# Side-chain substitutions in a nanobody against a DUF4160 protein

The site on this target, a DUF4160 domain-containing protein from Actinomycetota, posed a mixed chemical problem. An acidic loop ran into a short, partly hydrophobic strand, and beside them lay a helix bearing both aliphatic and charged side chains. A binder had to cover the nonpolar surface while accommodating the charges and exposed backbone around it. All structures and outcomes described here were predicted by computation, and none was checked by experiment.

Target sequence: MSPRWATVGGAGLYFYASEPHQRPHVDVVGPDWNAKIALDTFEVLVSSGKVPPKVIRRTVELLREHQDEAIAAFHATGEHRFPGTLESGENDRD

Starting nanobody (VHH), 125 residues: QVQLQESGGGLVQPGGSLRLSCAASGLTVSTYHMGWFRQAPGKEREFVAMIASGTGSTDYADSVKGRFTISRDNGKNTVYLQMDSLKPEDTAVYYCAAAFVVWRDRRSESQYDSWGQGTQVTVSS

Residues are numbered sequentially along each chain, without an antibody numbering scheme. In the starting model, the binder's CDR2 met the target loop at D40 and T41, while T31 of CDR1 and S53 of CDR2 hydrogen-bonded to target R64 on the helix. In CDR3, F100 and V101 rested on the helix, and W103 lay against target V44, V51 and I56. Binder V102 and R104 paired with the backbone of target V44, and binder R106 formed a salt bridge with target E43.

Each candidate was made from the template, the best design up to that point, and compared with it. All substitutions were in the binder.

## T31D and V102I

T31D with V102I probably made little difference to binding. In CDR1, D31 kept the backbone hydrogen bond that threonine had made to target R64, and added close contact and a salt bridge with that arginine. In CDR3, I102 preserved the backbone pairing with target V44 and reached target E43 with its longer side chain.

These additions brought no evident benefit. A surface salt bridge often barely repays the cost of desolvating its charges, although the substitutions could also have offset each other. The starting design remained the template.

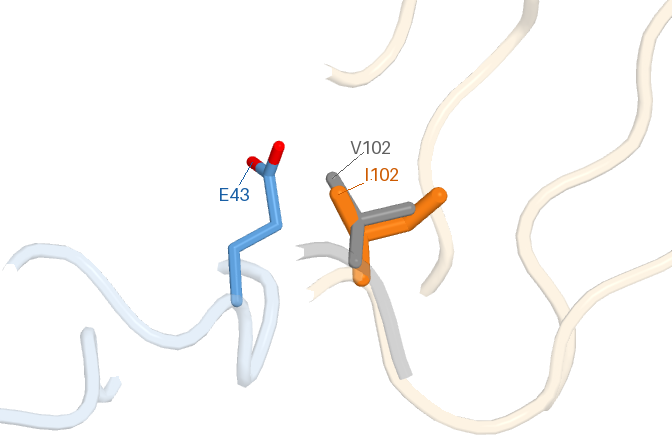
V102I beside target E43, with the old side chain in gray, the new one in orange and target residues in blue. In every panel, a dashed line is a polar contact in that particular model; the text counts only contacts that most of the models share.

## G54V

The predicted effect of G54V was a steep fall in affinity. Glycine 54 of CDR2 had only grazed target D40 and R64, yet the valine variant could not be placed on the target with confidence. The glycine sat between S53 and T55, both hydrogen-bonded to the target loop, so a branched side chain may have crowded this turn or changed its shape. The substitution was discarded.

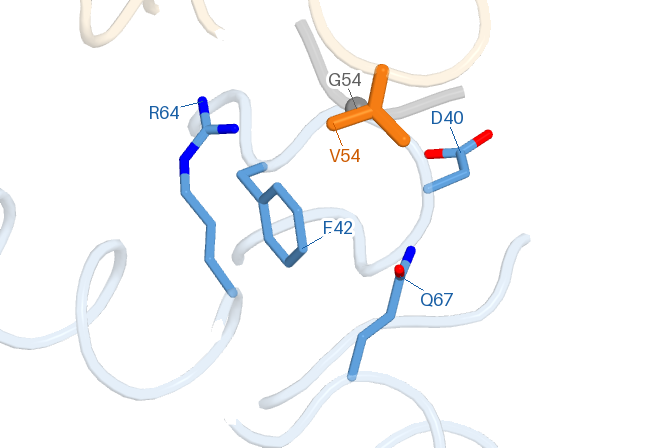
G54V with target D40, F42, R64 and Q67.

## S53T and S57P

With S53T and S57P in place, the target was predicted to be engaged far more weakly than by the template. Binder S53 had linked the loop and helix of the target through hydrogen bonds to the T41 backbone and to R64, whereas S57 had lain at the margin of T41. No reliable complex emerged for the variant.

Threonine retains a hydroxyl but adds a methyl group, and proline restricts the backbone. Either could have displaced CDR2, and neither was kept.

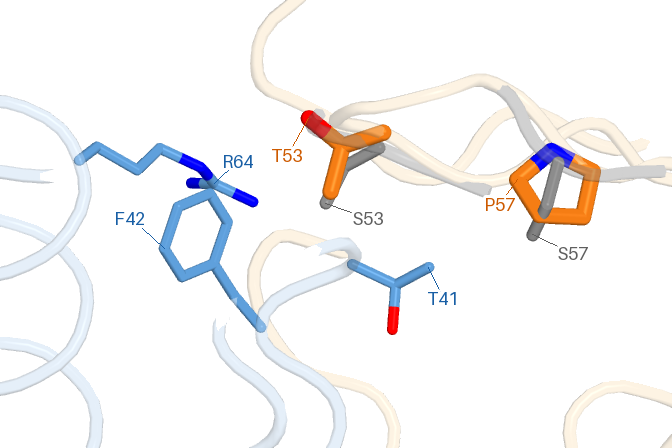
S53T and S57P with target T41, F42 and R64.

## T55H and R104T

The computed outcome of T55H with R104T was a large loss of binding. T55 in CDR2 had rested against target D40 and paired with its backbone. R104 in CDR3 had paired with the backbone of target V44 and lain along L45.

The variant's binding mode was uncertain. Histidine and threonine can both make the same backbone bonds in principle, so altered side-chain fit or loop shape was a plausible cause, but it could not be assigned to either position. The template was unchanged.

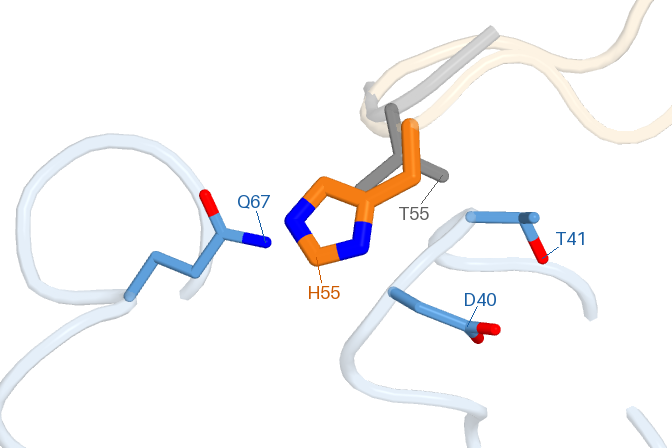
T55H with target D40, T41 and Q67.

## V102Y and W103L

V102Y with W103L probably impaired binding severely. These neighbors in CDR3 had served different purposes: V102 paired with the backbone of target V44, and W103 covered the hydrophobic patch of target V44, V51 and I56.

No dependable pose was found. Tyrosine may have been too bulky beside the paired backbones, or leucine may have covered the patch less well than a flat ring. Both substitutions were dropped.

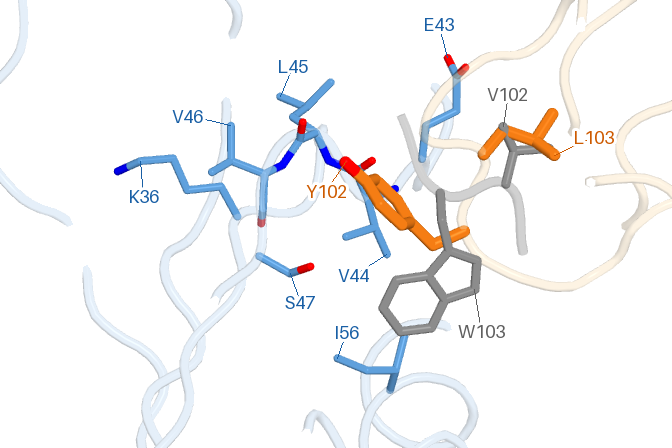
V102Y and W103L laid onto the earlier design's pose, with target K36, E43, V44, L45, V46, S47 and I56.

## G54P

G54P was predicted to lower affinity sharply. The glycine's faint contacts with target D40 and R64 gave way to a complex that could not be modelled with confidence. Proline and valine both lack glycine's small size and backbone freedom, and their shared outcome suggested that the CDR2 turn depended on one or both properties. Glycine was retained.

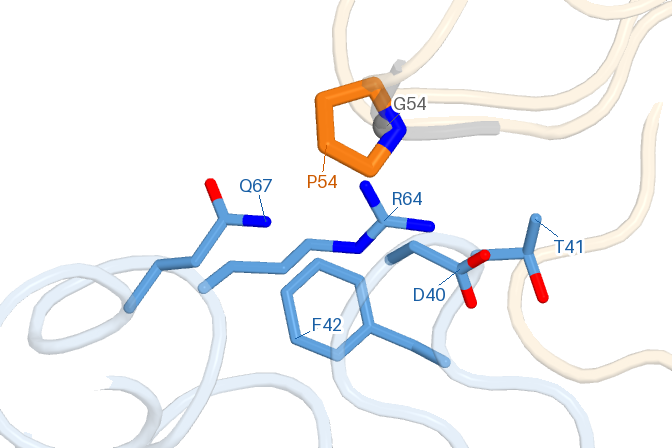
G54P with target D40, T41, F42, R64 and Q67.

## S53G

With S53G in place, modelled binding was much poorer than that of the template. The substitution removed the CDR2 hydroxyl at the position that had hydrogen-bonded to target R64 and the T41 backbone, and the variant had no well-defined position on the target. Because glycine adds no bulk, crowding was an unlikely explanation. Loss of the polar link, perhaps with a looser loop, fitted better, and serine stayed.

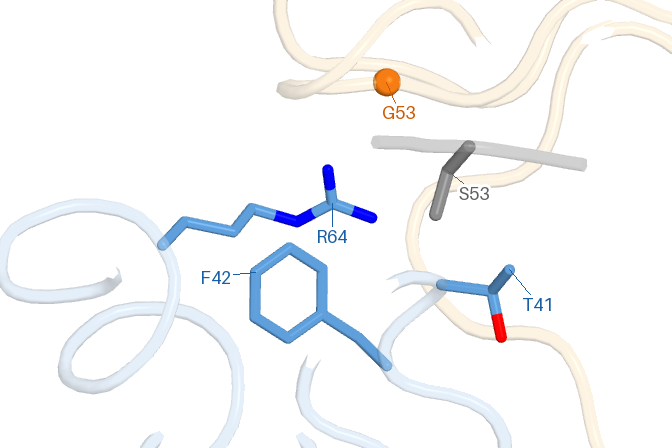
S53G with target T41, F42 and R64.

## S30D and Y32K

S30D with Y32K resulted in a large predicted loss of binding. Both CDR1 residues had been peripheral, with S30 brushing target R64 and Y32 brushing target R57. The variant yielded no trustworthy pose, which such slight contacts did not explain. Lysine may have been repelled by the helix arginines, or removing the ring may have disturbed the binder's own loops, but an effect of the aspartate could not be excluded. The pair was not adopted.

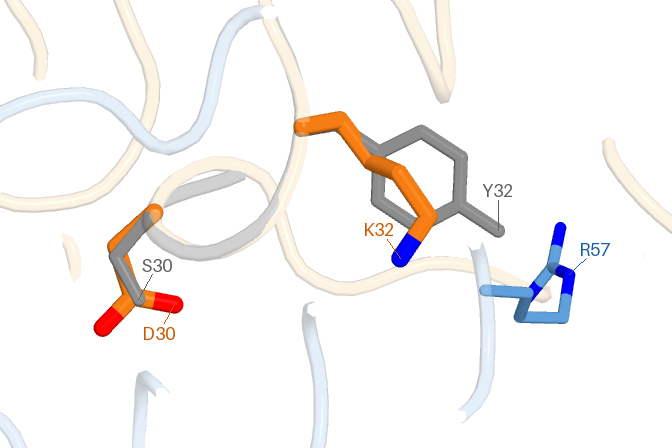
Y32K and S30D laid onto the earlier design's pose, with target R57.

## F100Q

F100Q probably weakened binding greatly. The CDR3 phenylalanine had lain across target R57, V60 and E61 on the helix, and with glutamine no convincing complex was obtained. Although this surface is charged, V60 and the methylene groups of R57 and E61 offer a nonpolar bed for a ring. A flexible amide presumably covered it poorly. The starting design was still the template.

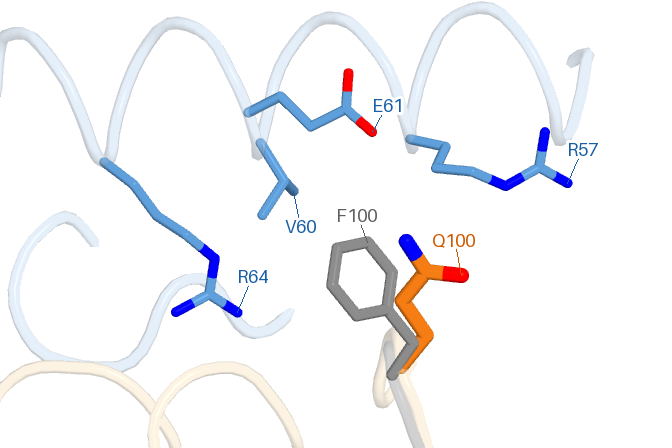
F100Q with target R57, V60, E61 and R64.

## F100Y and V102I

Together, F100Y and V102I raised the predicted affinity. Y100 preserved the ring's contacts with target R57, V60 and E61 and placed a hydroxyl in these polar surroundings. I102 again touched target E43 while remaining paired with the V44 backbone.

V102I had given no gain alongside T31D, which pointed tentatively to the tyrosine, although this candidate did not separate their effects. Both substitutions were carried into a new template.

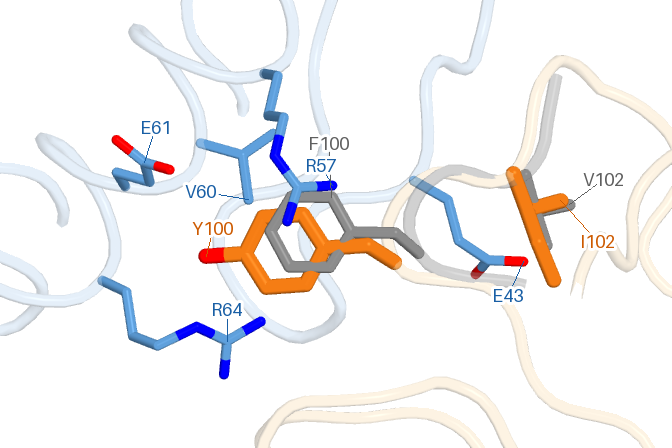
F100Y and V102I with target E43, R57, V60, E61 and R64.

## I102T

With I102T in place, the target was predicted to be bound far less well than by the new template. Isoleucine had contacted target E43 and paired with the V44 backbone, but the threonine variant could not be positioned reliably. Threonine is β-branched like valine and isoleucine, so branching alone appeared insufficient. The position probably needed a nonpolar side chain, perhaps to shield the backbone pairing from water. I102 was kept.

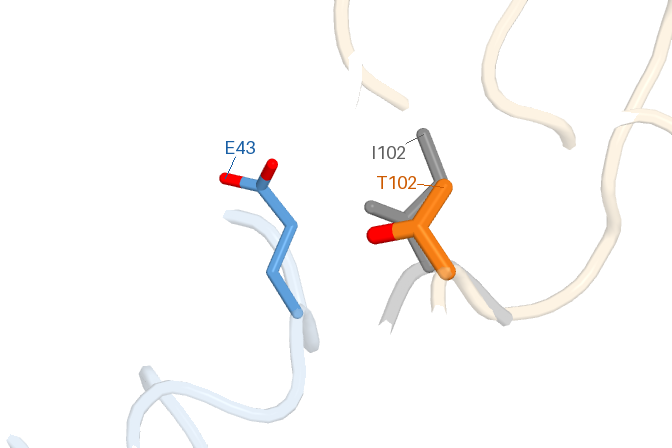
I102T laid onto the earlier design's pose, with target E43.

## R104P

The outcome of R104P was a predicted gain in binding. In the template, this CDR3 arginine had hydrogen-bonded to target S47 and to the V44 backbone. Proline gave up both interactions and simply nestled against V44.

The rest of the interface adjusted. Binder Y100 gained contact and a hydrogen bond with target R64, and binder A52 reached target E43. Binder R106 no longer lay near the like-charged target R23, while the contacts of binder H33 with target T41 and binder I102 with target E43 lapsed. Proline may have held CDR3 in a favorable shape, and reduced charge repulsion may also have helped. This candidate became the template.

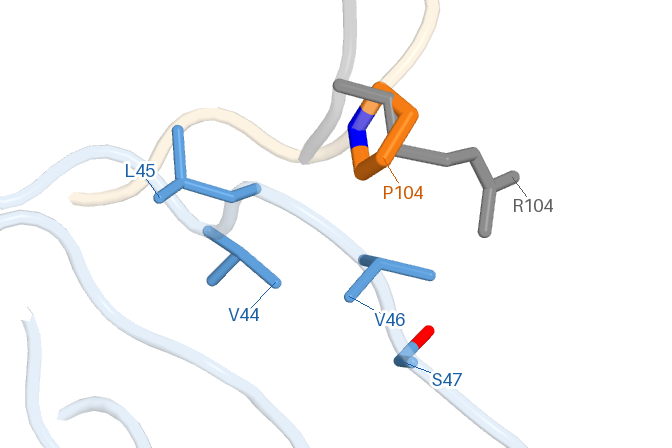
R104P with target V44, L45, V46 and S47.

## T31Q and Y100N

T31Q with Y100N probably caused a major loss of binding. Binder T31 had touched target R64 and bonded to it through the backbone. Binder Y100 had spanned target R57, V60, E61 and R64, with a hydrogen bond to the last.

The variant lacked a credible pose. Replacing the ring with an amide echoed F100Q and may have been enough to explain the result, though T31Q was not examined alone. Neither was carried forward.

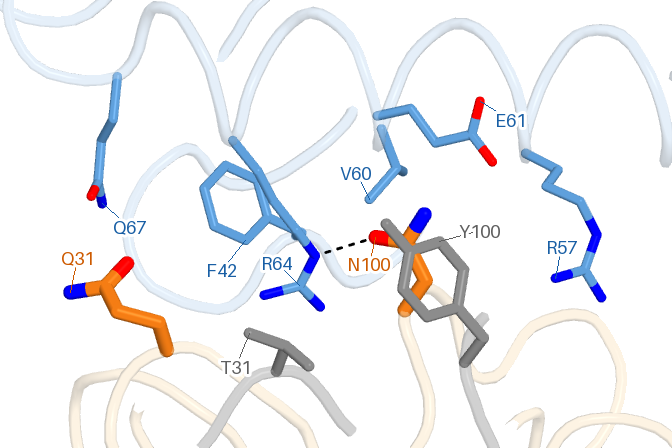
Y100N and T31Q with target F42, R57, V60, E61, R64 and Q67.

## Y32R

Y32R lowered the computed affinity substantially. The CDR1 tyrosine had been in marginal contact with target R57, whereas the arginine only skimmed target R64, and the hydrogen bond from binder Y100 to R64 disappeared. A positive charge near these target arginines may have been unfavorable, as the earlier candidate containing Y32K also suggested. Both variants removed the aromatic ring as well, so charge was not the only possible cause. Tyrosine was retained.

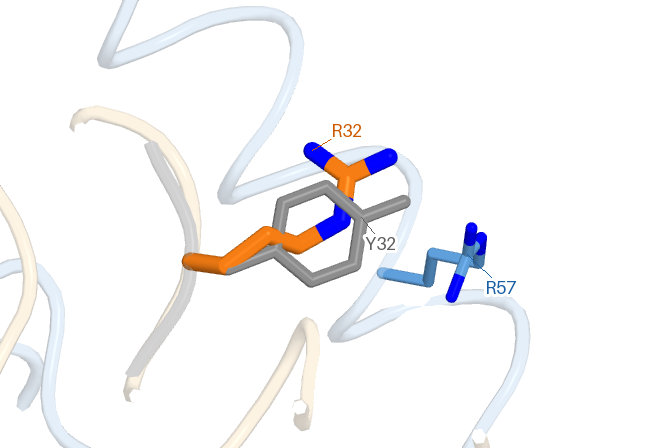
Y32R with target R57.

## W103F

With W103F in place, the target was predicted to be engaged better than by the template. Phenylalanine kept the tryptophan's contacts with target V44, V51 and I56 and also reached S47. Nearby in CDR3, I102 regained contact with target E43, and P104 shifted from target V44 to L45. The smaller ring may have seated more closely in the hydrophobic patch and let its neighbors settle along the strand. F103 was incorporated into the template.

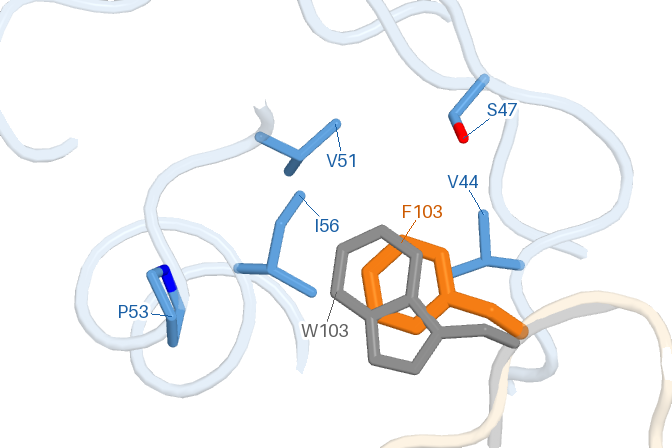
W103F with target V44, S47, V51, P53 and I56.

## H33W

The predicted result of H33W was a large loss of binding. The CDR1 histidine had contacted target E43. Tryptophan kept that contact, lay against target T41 and hydrogen-bonded to its backbone, and binder T55 also came to touch T41.

However, binder A52 lost its contacts with target T41 and E43, and binder S53 lost its hydrogen bond to the T41 backbone. The indole appeared to have made its own contacts by displacing part of CDR2. Histidine stayed.

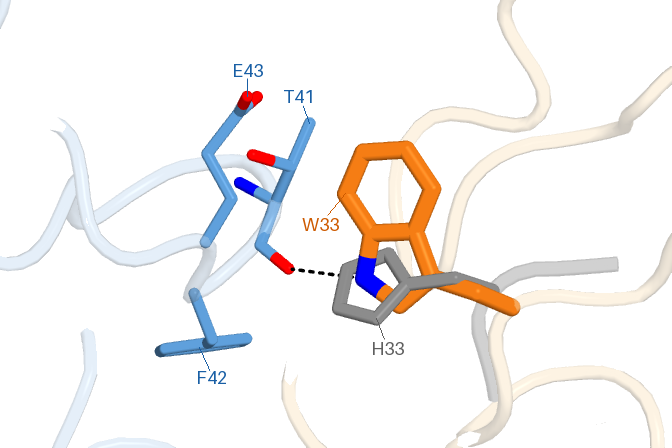
H33W with target T41, F42 and E43.

## I102V

I102V probably left binding essentially unchanged. Valine, the original residue, matched isoleucine in both the contact with target E43 and the backbone pairing with V44. The extra carbon therefore seemed dispensable in this background, which supported tyrosine as the main source of the earlier gain from F100Y with V102I. The template kept I102.

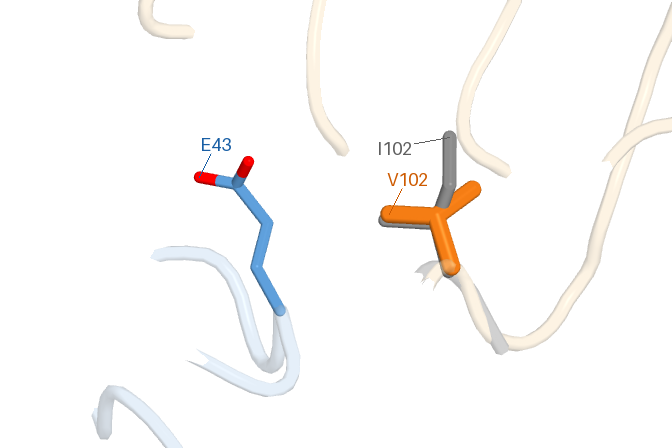
I102V with target E43.

## S53Q

S53Q was expected to reduce affinity drastically. Serine had bridged the target T41 backbone and R64, and with glutamine the placement of the binder became uncertain. Glutamine can donate and accept hydrogen bonds, but its polar group lies farther from the backbone. Taken with S53G, this suggested a need for a polar group with serine's short reach. The substitution was not kept.

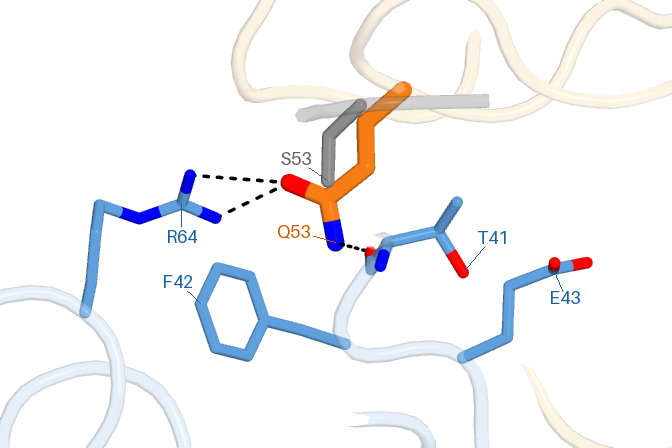
S53Q with target T41, F42, E43 and R64.

## The resulting design

The best design overall was the W103F candidate, which carried F100Y, V102I, W103F and R104P, all in CDR3. It was predicted to bind far better than the starting nanobody, and its interface was modelled with confidence. In the final model, binder Y32 also hydrogen-bonded to target R57.

Final sequence: QVQLQESGGGLVQPGGSLRLSCAASGLTVSTYHMGWFRQAPGKEREFVAMIASGTGSTDYADSVKGRFTISRDNGKNTVYLQMDSLKPEDTAVYYCAAAYVIFPDRRSESQYDSWGQGTQVTVSS

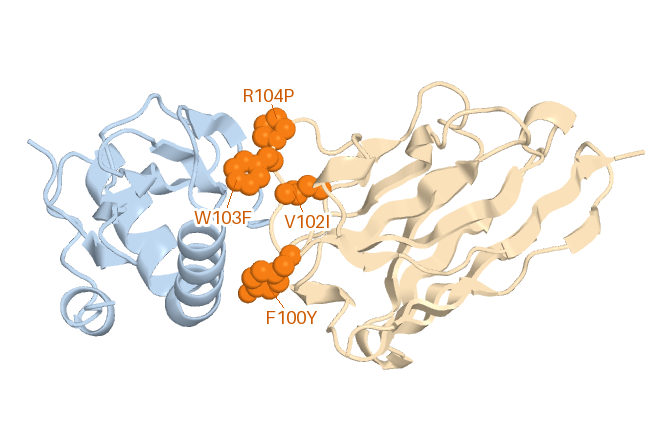
The final complex, with the target in pale blue, the binder in pale orange and the side chains that differ from the start as orange spheres.

## What the target required of a binder

The predictions favored a compact, largely nonpolar CDR3 spanning the target's helix and strand. Binder position 100 called for an aromatic ring over target R57, V60 and E61, with tyrosine also able to bond to R64. Position 102 suited valine or isoleucine beside the backbone pairing with target V44. Phenylalanine was preferred to tryptophan at 103, against target V44, V51 and I56, and proline to arginine at 104. Binder V101 on the helix and the salt bridge from binder R106 to target E43 persisted, but neither was varied.

At the target's acidic loop, the models favored the existing small residues of CDR2: serine at 53 to link target T41 and R64, and glycine at 54. They disfavored amides at 100, threonine at 102, a positive residue in place of Y32 and tryptophan at 33. Added contacts did not guarantee better predicted binding, particularly when they displaced those already made by a neighboring loop.